The target was a bacterial DUF433 domain-containing protein.

Target sequence: MLSRISVDPEICHGKPCIKGTRIMVSLILALVEEGLNFEEIMEEYPELTVEDIKAAVRYARLIVENEEVHSLEA

Starting binder sequence: GAQEELRRLMREIEAALGELRRRVEAGEMAPADVRAYRRMEARYNRLAAEPSIRGIKALRVILIILRNLMAQ

Folding the sequences together gives this model.
Amino acid sequence: MLSRISVDPEICHGKPCIKGTRIMVSLILALVEEGLNFEEIMEEYPELTVEDIKAAVRYARLIVENEEVHSLEA
Amino acid sequence: GAQEELRRLMREIEAALGELRRRVEAGEMAPADVRAYRRMEARYNRLAAEPSIRGIKALRVILIILRNLMAQ
């Protein structure tokens, strides 16, 4: 799954994208948040596969699993 | 309400299309991004010809995609 994600400074300003495309992980997540199902997302971006969309979701899940969110005192 | 949101979405989309049009005319966008911009422009024009609150979700999707292009 993560092999389907690329981070390249020359593509999308280094933001995570689906490998081989200019489609950011954050774009896929925003479409999911808006309520699009995978078929609807693939209609917008026919180059995406179900596995690509799952890879974007998994990327975000792994970040959340490994992230600790703490308020920093000034 | 829904009518206020419809108007807000249309204003934001038109502003984003204007900014992206300037970038396209300046040669500042990758070809794939130009194609996505043209696709969103065409879809917006069709929805804007007969604005309806039933189109709000489609307009939100347009705006999401345009914001992604603007972030490129």

Every structure and binding outcome described here was predicted by computation, and none was measured.

## Mutant 1: positions 1, 43 and 53

With Gly1 to Ser, Arg43 to Lys and Ile53 to Thr, predicted affinity stayed about level with that of the starting binder, which remained the incumbent, or best design so far. On helix 2, Lys43 kept the salt bridge that arginine had made with target Glu44, suggesting that either positive side chain could serve. Loop positions 1 and 53 made no lasting target contact before or after.

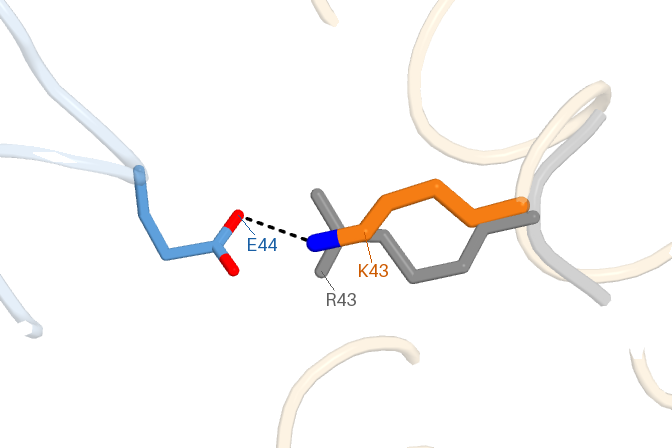
Arg43 to Lys beside target Glu44, with the old side chain gray, the new one orange and the target blue. Dashes in these pictures mark polar contacts in a single prediction; some don't hold up in repeat predictions, and the text doesn't count them.

## Mutant 2: positions 43 and 57

Edited by Arg43 to Ser and Lys57 to Ser, the binder was predicted to bind far less strongly than the incumbent and could not be placed reliably. Arg43 had paired with target Glu44, while Lys57 on helix 3 had grazed target Glu34, Gly35, Leu36 and Glu40. Removing both positive charges plausibly weakened attraction to this acidic surface.

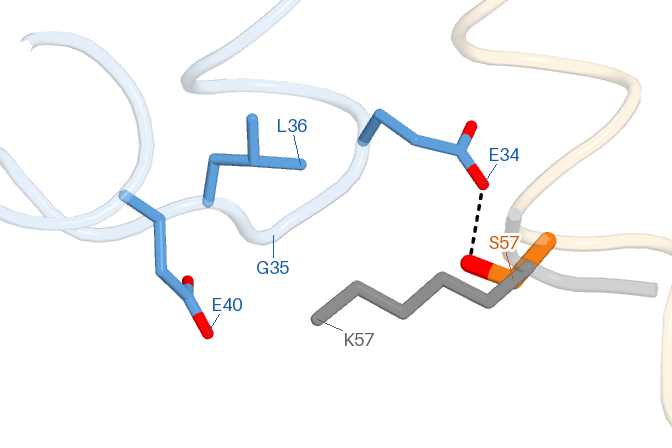
Lys57 to Ser beside target Glu34, Gly35, Leu36 and Glu40.

## Mutant 3: positions 33 and 72

The computed outcome for Asp33 to Thr and Gln72 to Arg was a loss against the incumbent. On helix 2, Thr33 gave up aspartate's packing and salt bridge with target Arg22. Terminal Gln72 had hydrogen-bonded to target His13 and Arg22, but arginine only brushed them, perhaps because like charges repelled. Binder Ala71 gained a backbone hydrogen bond to target His13, while binder Arg39 lost its bond to the backbone of target Glu44.

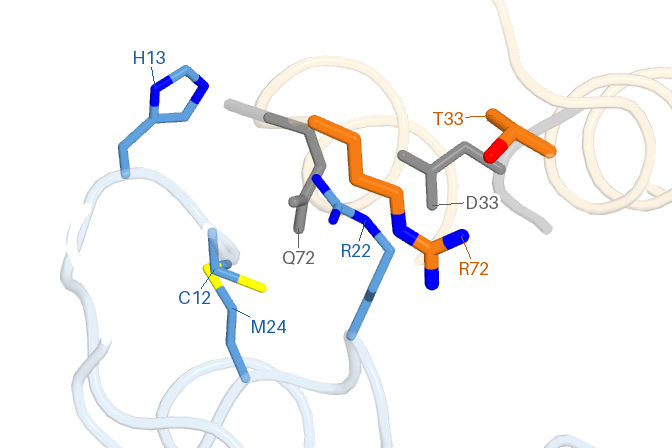
Gln72 to Arg and Asp33 to Thr with target Cys12, His13, Arg22 and Met24.

## Mutant 4: positions 39, 43 and 64

The combination of Arg39 to Leu, Arg43 to Glu and Ile64 to Tyr greatly underperformed the incumbent in the prediction, yielding no dependable complex. Both arginines had engaged target Glu44, and Ile64 on helix 3 had rested against target Ala30, Leu31 and Glu34. Lost charge pairing or crowding by the larger tyrosine could have contributed.

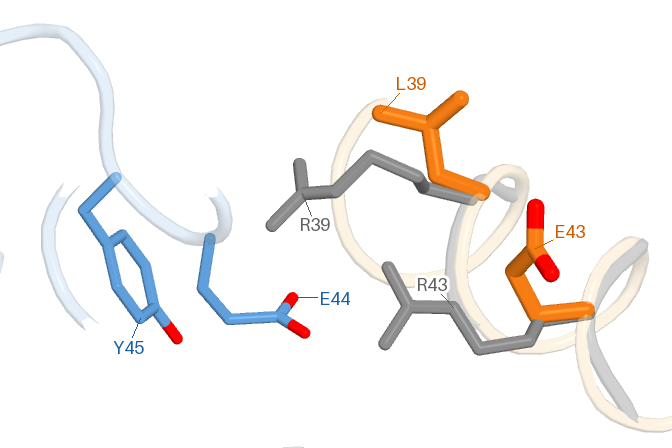
Arg39 to Leu and Arg43 to Glu, overlaid on the incumbent's pose near target Glu44 and Tyr45.

## Mutant 5: positions 32, 39 and 64

With Ala32 to Thr, Arg39 to Glu and Ile64 to Leu, modelled affinity stayed roughly level with the incumbent's. Thr32 on helix 2 newly grazed target Arg22, Glu39 lost the hydrogen bond to target Glu44, and Leu64 retained packing only with target Ala30. Arg39 thus appeared dispensable here, unless the other edits compensated.

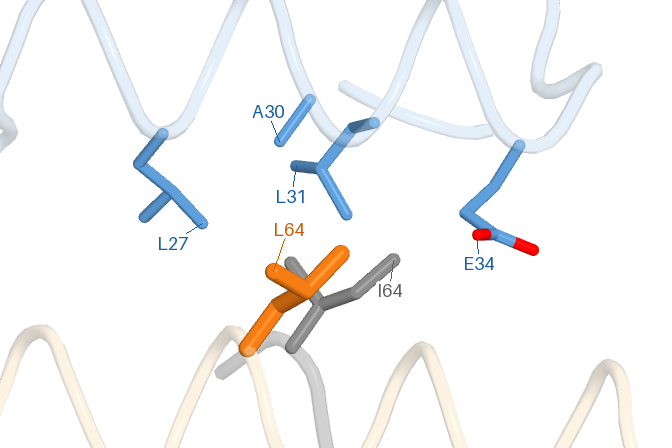
Ile64 to Leu with target Leu27, Ala30, Leu31 and Glu34.

## Mutant 6: position 32

Edited by Ala32 to Val alone, the binder was expected to bind about as strongly as the incumbent. Alanine had made no persistent contact, and valine merely skimmed target Arg22, apparently burying too little surface to matter.

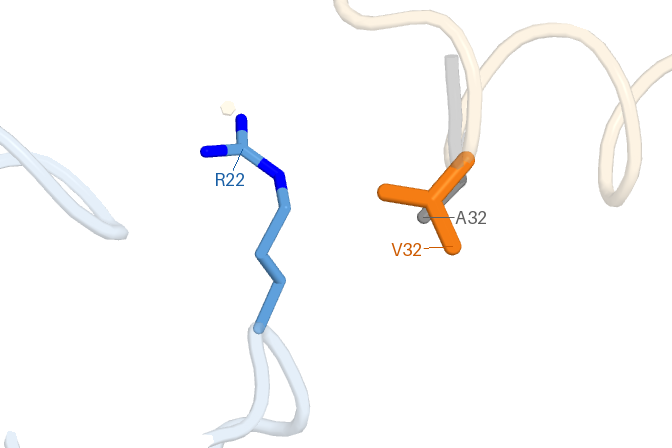
Ala32 to Val beside target Arg22.

## Mutant 7: positions 32 and 43

For Ala32 to Glu and Arg43 to Asn, the predicted result relative to the incumbent was a loss. Glu32 reached far enough to lie against target Arg22, but the short, neutral Asn43 lost the salt bridge to target Glu44. The new packing seemingly could not make up for that charge pair.

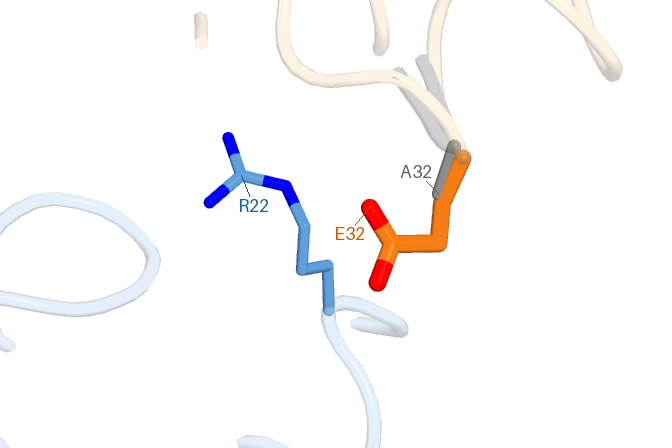
Ala32 to Glu beside target Arg22.

## Mutant 8: positions 39 and 57

Arg39 to Gln with Lys57 to Glu was computed to underperform the incumbent by a wide margin, with no trustworthy binding geometry. Position 39 had already tolerated losing its bond to target Glu44, so suspicion fell on Glu57, which put a negative charge where lysine had bordered target Glu34 and Glu40. That edit was not tested alone.

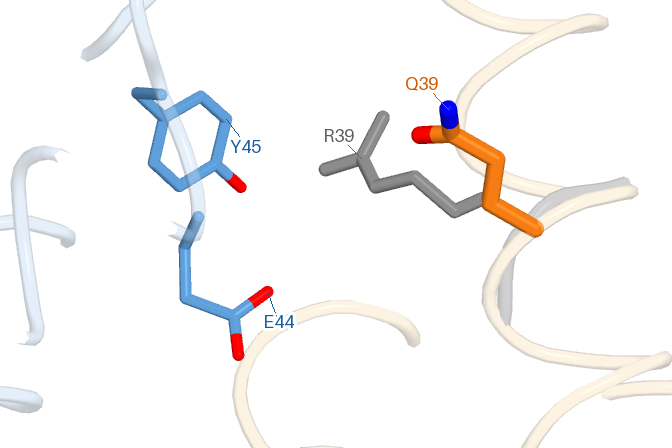
Arg39 to Gln, overlaid on the incumbent's pose near target Glu44 and Tyr45.

## Mutant 9: position 65

The Ile65 to His mutant's predicted affinity sank far below the incumbent's. On helix 3, isoleucine had leaned against target Glu44. Histidine packed against and hydrogen-bonded to both target Glu44 and Tyr45, while binder Arg39 lost its bond to the target backbone. The added contacts did not explain the decline, though burying a polar ring may have cost more in lost hydration than its bonds returned.

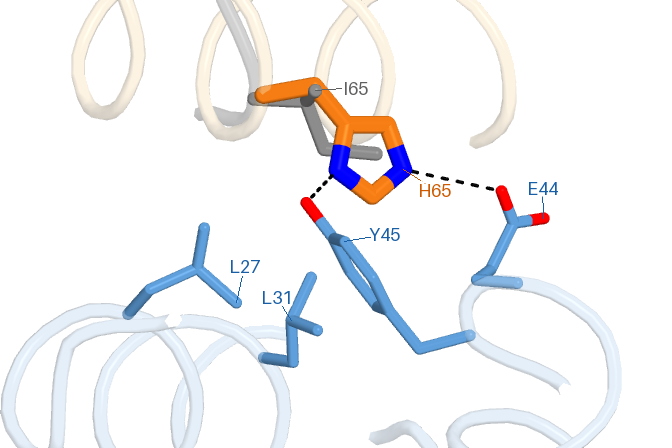
Ile65 to His with target Leu27, Leu31, Glu44 and Tyr45.

## Mutant 10: positions 39, 43 and 68

After Arg39 to Lys, Arg43 to Gln and Asn68 to Val, the binder was expected to bind much less strongly than the incumbent, and its placement became uncertain. Gln43 lacked the charge that had paired with target Glu44, and branched valine may have fitted poorly where Asn68 on helix 3 had met target Met24 and Leu27. The edits' effects could not be separated.

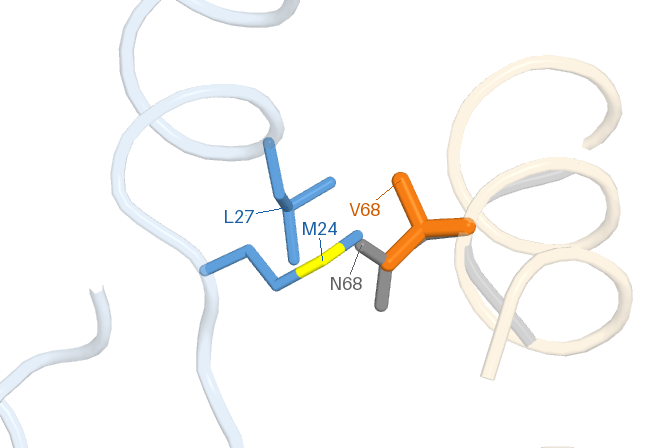
Asn68 to Val, overlaid on the incumbent's pose near target Met24 and Leu27.

## Mutant 11: positions 29 and 53

The modelled outcome for Met29 to Ser and Ile53 to Thr was a gain, and this mutant became the incumbent. Neither loop position held a target contact before or after, so contacts offered no explanation. Both edits replaced hydrophobic side chains with small polar ones, which may have suited the binder's own loops.

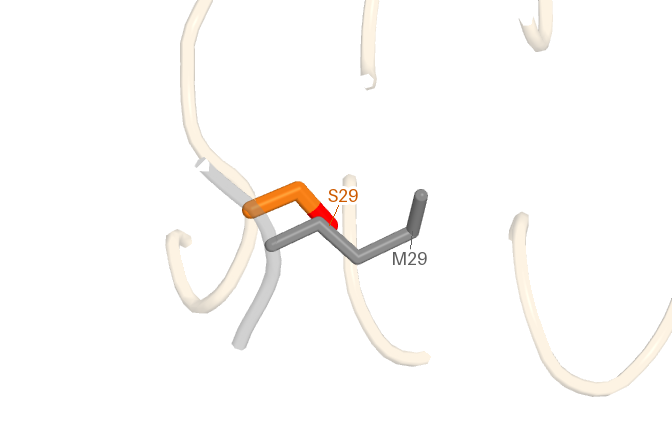
Met29 to Ser, with no target residue close enough to be drawn.

## Mutant 12: position 43

Arg43 to Glu underperformed the new incumbent in the prediction. The salt bridge to target Glu44 vanished, although binder Ile65 gained packing against target Tyr45. This single edit gave the clearest evidence that position 43 benefited from a charge opposite to its partner's.

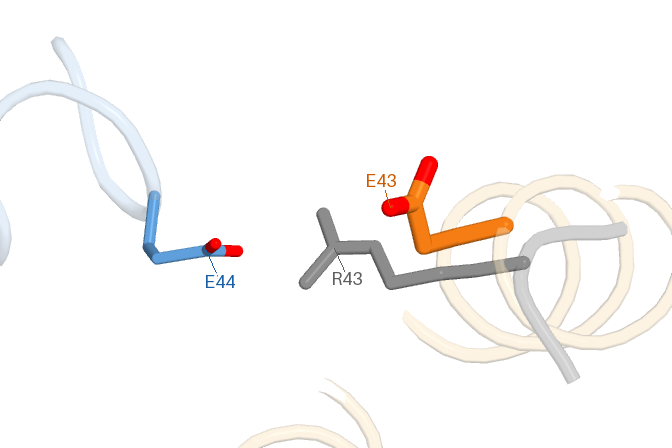
Arg43 to Glu beside target Glu44.

## Mutant 13: positions 33, 43 and 60

With Asp33 to Trp, Arg43 to Lys and Arg60 to Tyr, computed affinity fell far below the incumbent's, and no convincing complex emerged. Asp33 had formed a salt bridge with target Arg22, as had Arg60 on helix 3 with target Glu34. Since Lys43 had been tolerated earlier, replacing these charges with bulky, neutral rings was the likelier cause.

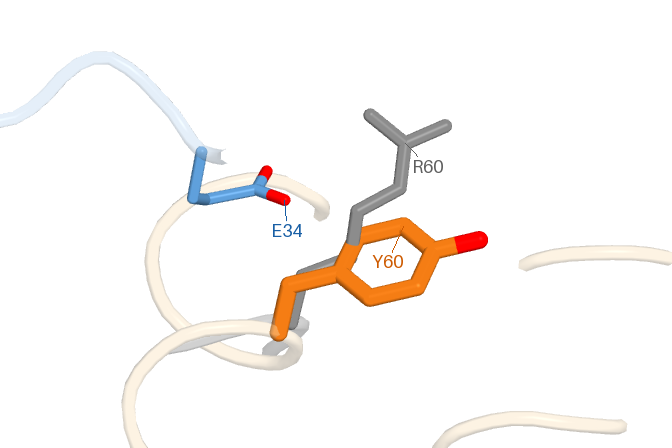
Arg60 to Tyr beside target Glu34.

## Mutant 14: position 68

Edited by Asn68 to His, the binder was predicted to bind more strongly and became the incumbent. Asparagine had hydrogen-bonded to the backbone of target Met24. Histidine bonded instead to the backbone of target Arg22 and kept the packing against target Met24 and Leu27, although binder Ala71 lost its packing with that methionine. A flat ring with polar nitrogens plausibly suited a site combining hydrophobic side chains with accessible backbone.

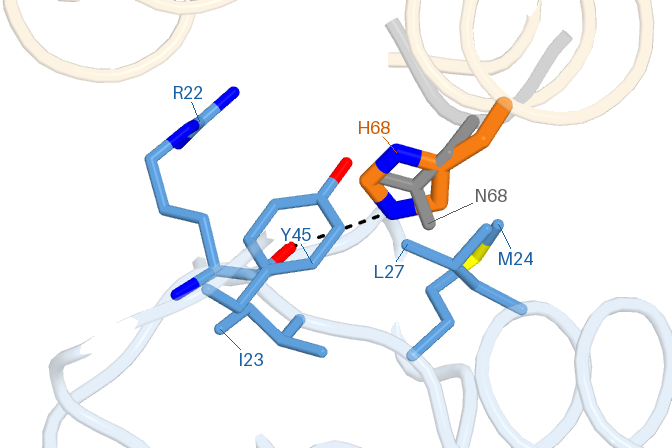
Asn68 to His with target Arg22, Ile23, Met24, Leu27 and Tyr45.

## Mutant 15: positions 39, 71 and 72

For Arg39 to Gly, Ala71 to Ser and Gln72 to Glu, the predicted outcome against the incumbent was a large loss. Gly39 gave up what was by then both a hydrogen bond and a salt bridge to target Glu44, and may have loosened helix 2. Gln72 had engaged target Cys12, His13 and Arg22, whereas glutamate only brushed the latter two. Ser71 on helix 3 gained a backbone hydrogen bond to target His13, but binder Ala30 lost its packing against target Arg22.

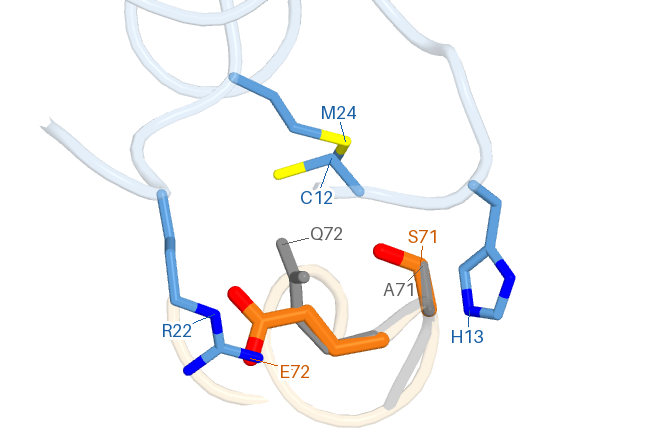
Gln72 to Glu and Ala71 to Ser with target Cys12, His13, Arg22 and Met24.

## Mutant 16: positions 32, 55 and 72

Together, Ala32 to Ser, Gly55 to Asn and Gln72 to Thr were computed to outperform the incumbent, and all were carried forward. Thr72 kept the packing with target Cys12 and the backbone hydrogen bond to target His13, but dropped glutamine's bonds to target Arg22. Ser32 grazed that arginine, and loop position 55 remained out of contact. Binder Lys57 gained packing against target Glu34, and binder His68 against target Ile23. Helix 3 may have settled more closely, though no single edit could be credited.

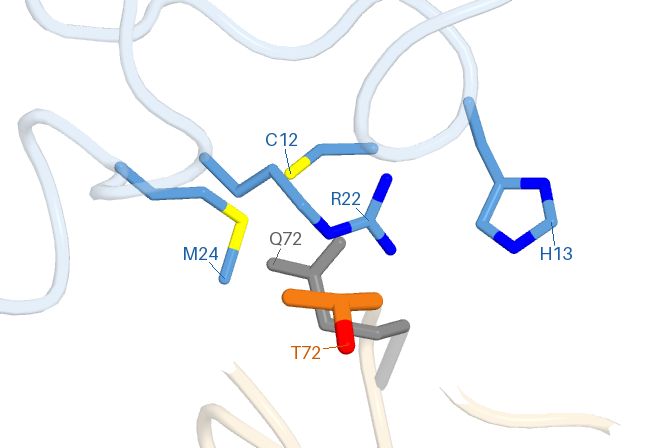
Gln72 to Thr with target Cys12, His13, Arg22 and Met24.

## Mutant 17: position 68

The His68 to Gln mutant's predicted affinity dropped below the new incumbent's. Glutamine preserved the bond to the backbone of target Arg22 and the packing with target Met24 and Leu27, but no longer rested against target Ile23. The ring's shape therefore seemed to matter beyond its hydrogen bond.

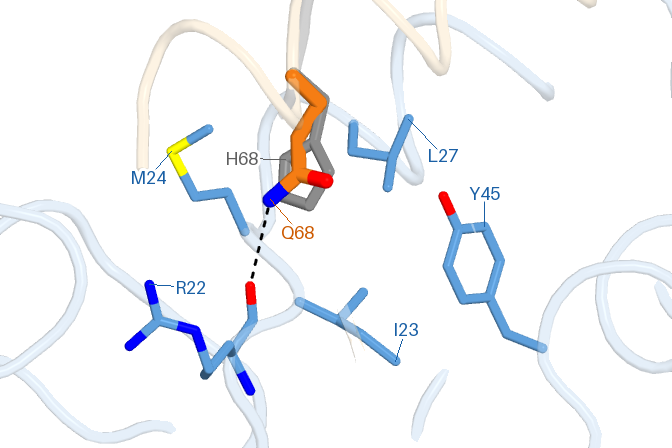
His68 to Gln with target Arg22, Ile23, Met24, Leu27 and Tyr45.

## Mutant 18: position 30

Edited by Ala30 to Val, the binder was expected to bind less strongly than the incumbent. This loop residue still lay against target Arg22, but binder Asp33 lost its packing there. The branched side chain may have nudged the arginine away from its partner.

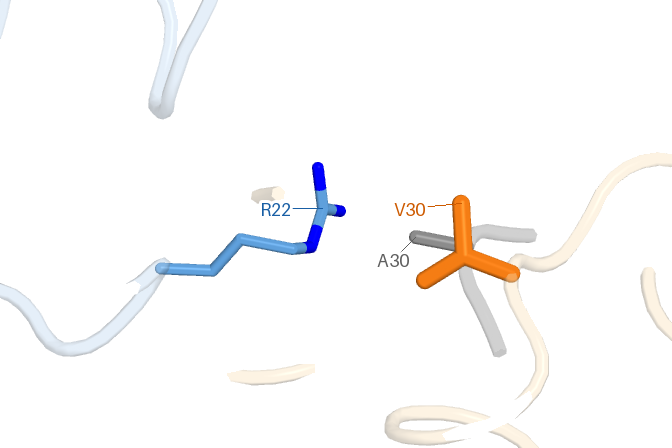
Binder Ala30 to Val beside target Arg22.

## The final design and the target's preferences

Mutant 16 was the best design overall, predicted to bind far better than the start, with a confidently modelled interface. It carried Met29 to Ser, Ala32 to Ser, Ile53 to Thr, Gly55 to Asn, Asn68 to His and Gln72 to Thr.

Final binder sequence: GAQEELRRLMREIEAALGELRRRVEAGESAPSDVRAYRRMEARYNRLAAEPSTRNIKALRVILIILRHLMAT

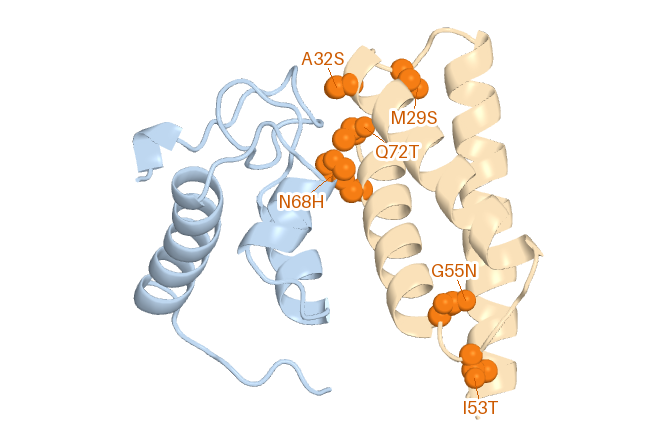
The final complex, with the target pale blue, the binder pale orange and side chains that differ from the start as orange spheres.

The predictions favored a binder that matched the target's charges: Arg or Lys at position 43 for target Glu44, Lys57 and Arg60 near target Glu34, and Asp33 for target Arg22. Of these positions, only 43 was tested alone. Binder Arg39 also engaged target Glu44 but was replaceable in one combination.

For packing, they favored aliphatic side chains on helix 3, with Ile or possibly Leu at 64 against target Ala30, and Ile at 65 against target Glu44 and Tyr45. Histidine suited position 68, beside target Arg22, Ile23, Met24 and Leu27. Small alanine suited binder position 30, and neutral, polar Thr or Gln suited position 72 beside target Cys12 and His13.

The changes to avoid, by these predictions, were removing the positive charge at binder position 43, placing histidine at 65 and enlarging 30 to valine. Combined edits also argued, less firmly, against losing the charges at 33, 57 and 60 or introducing one at 72.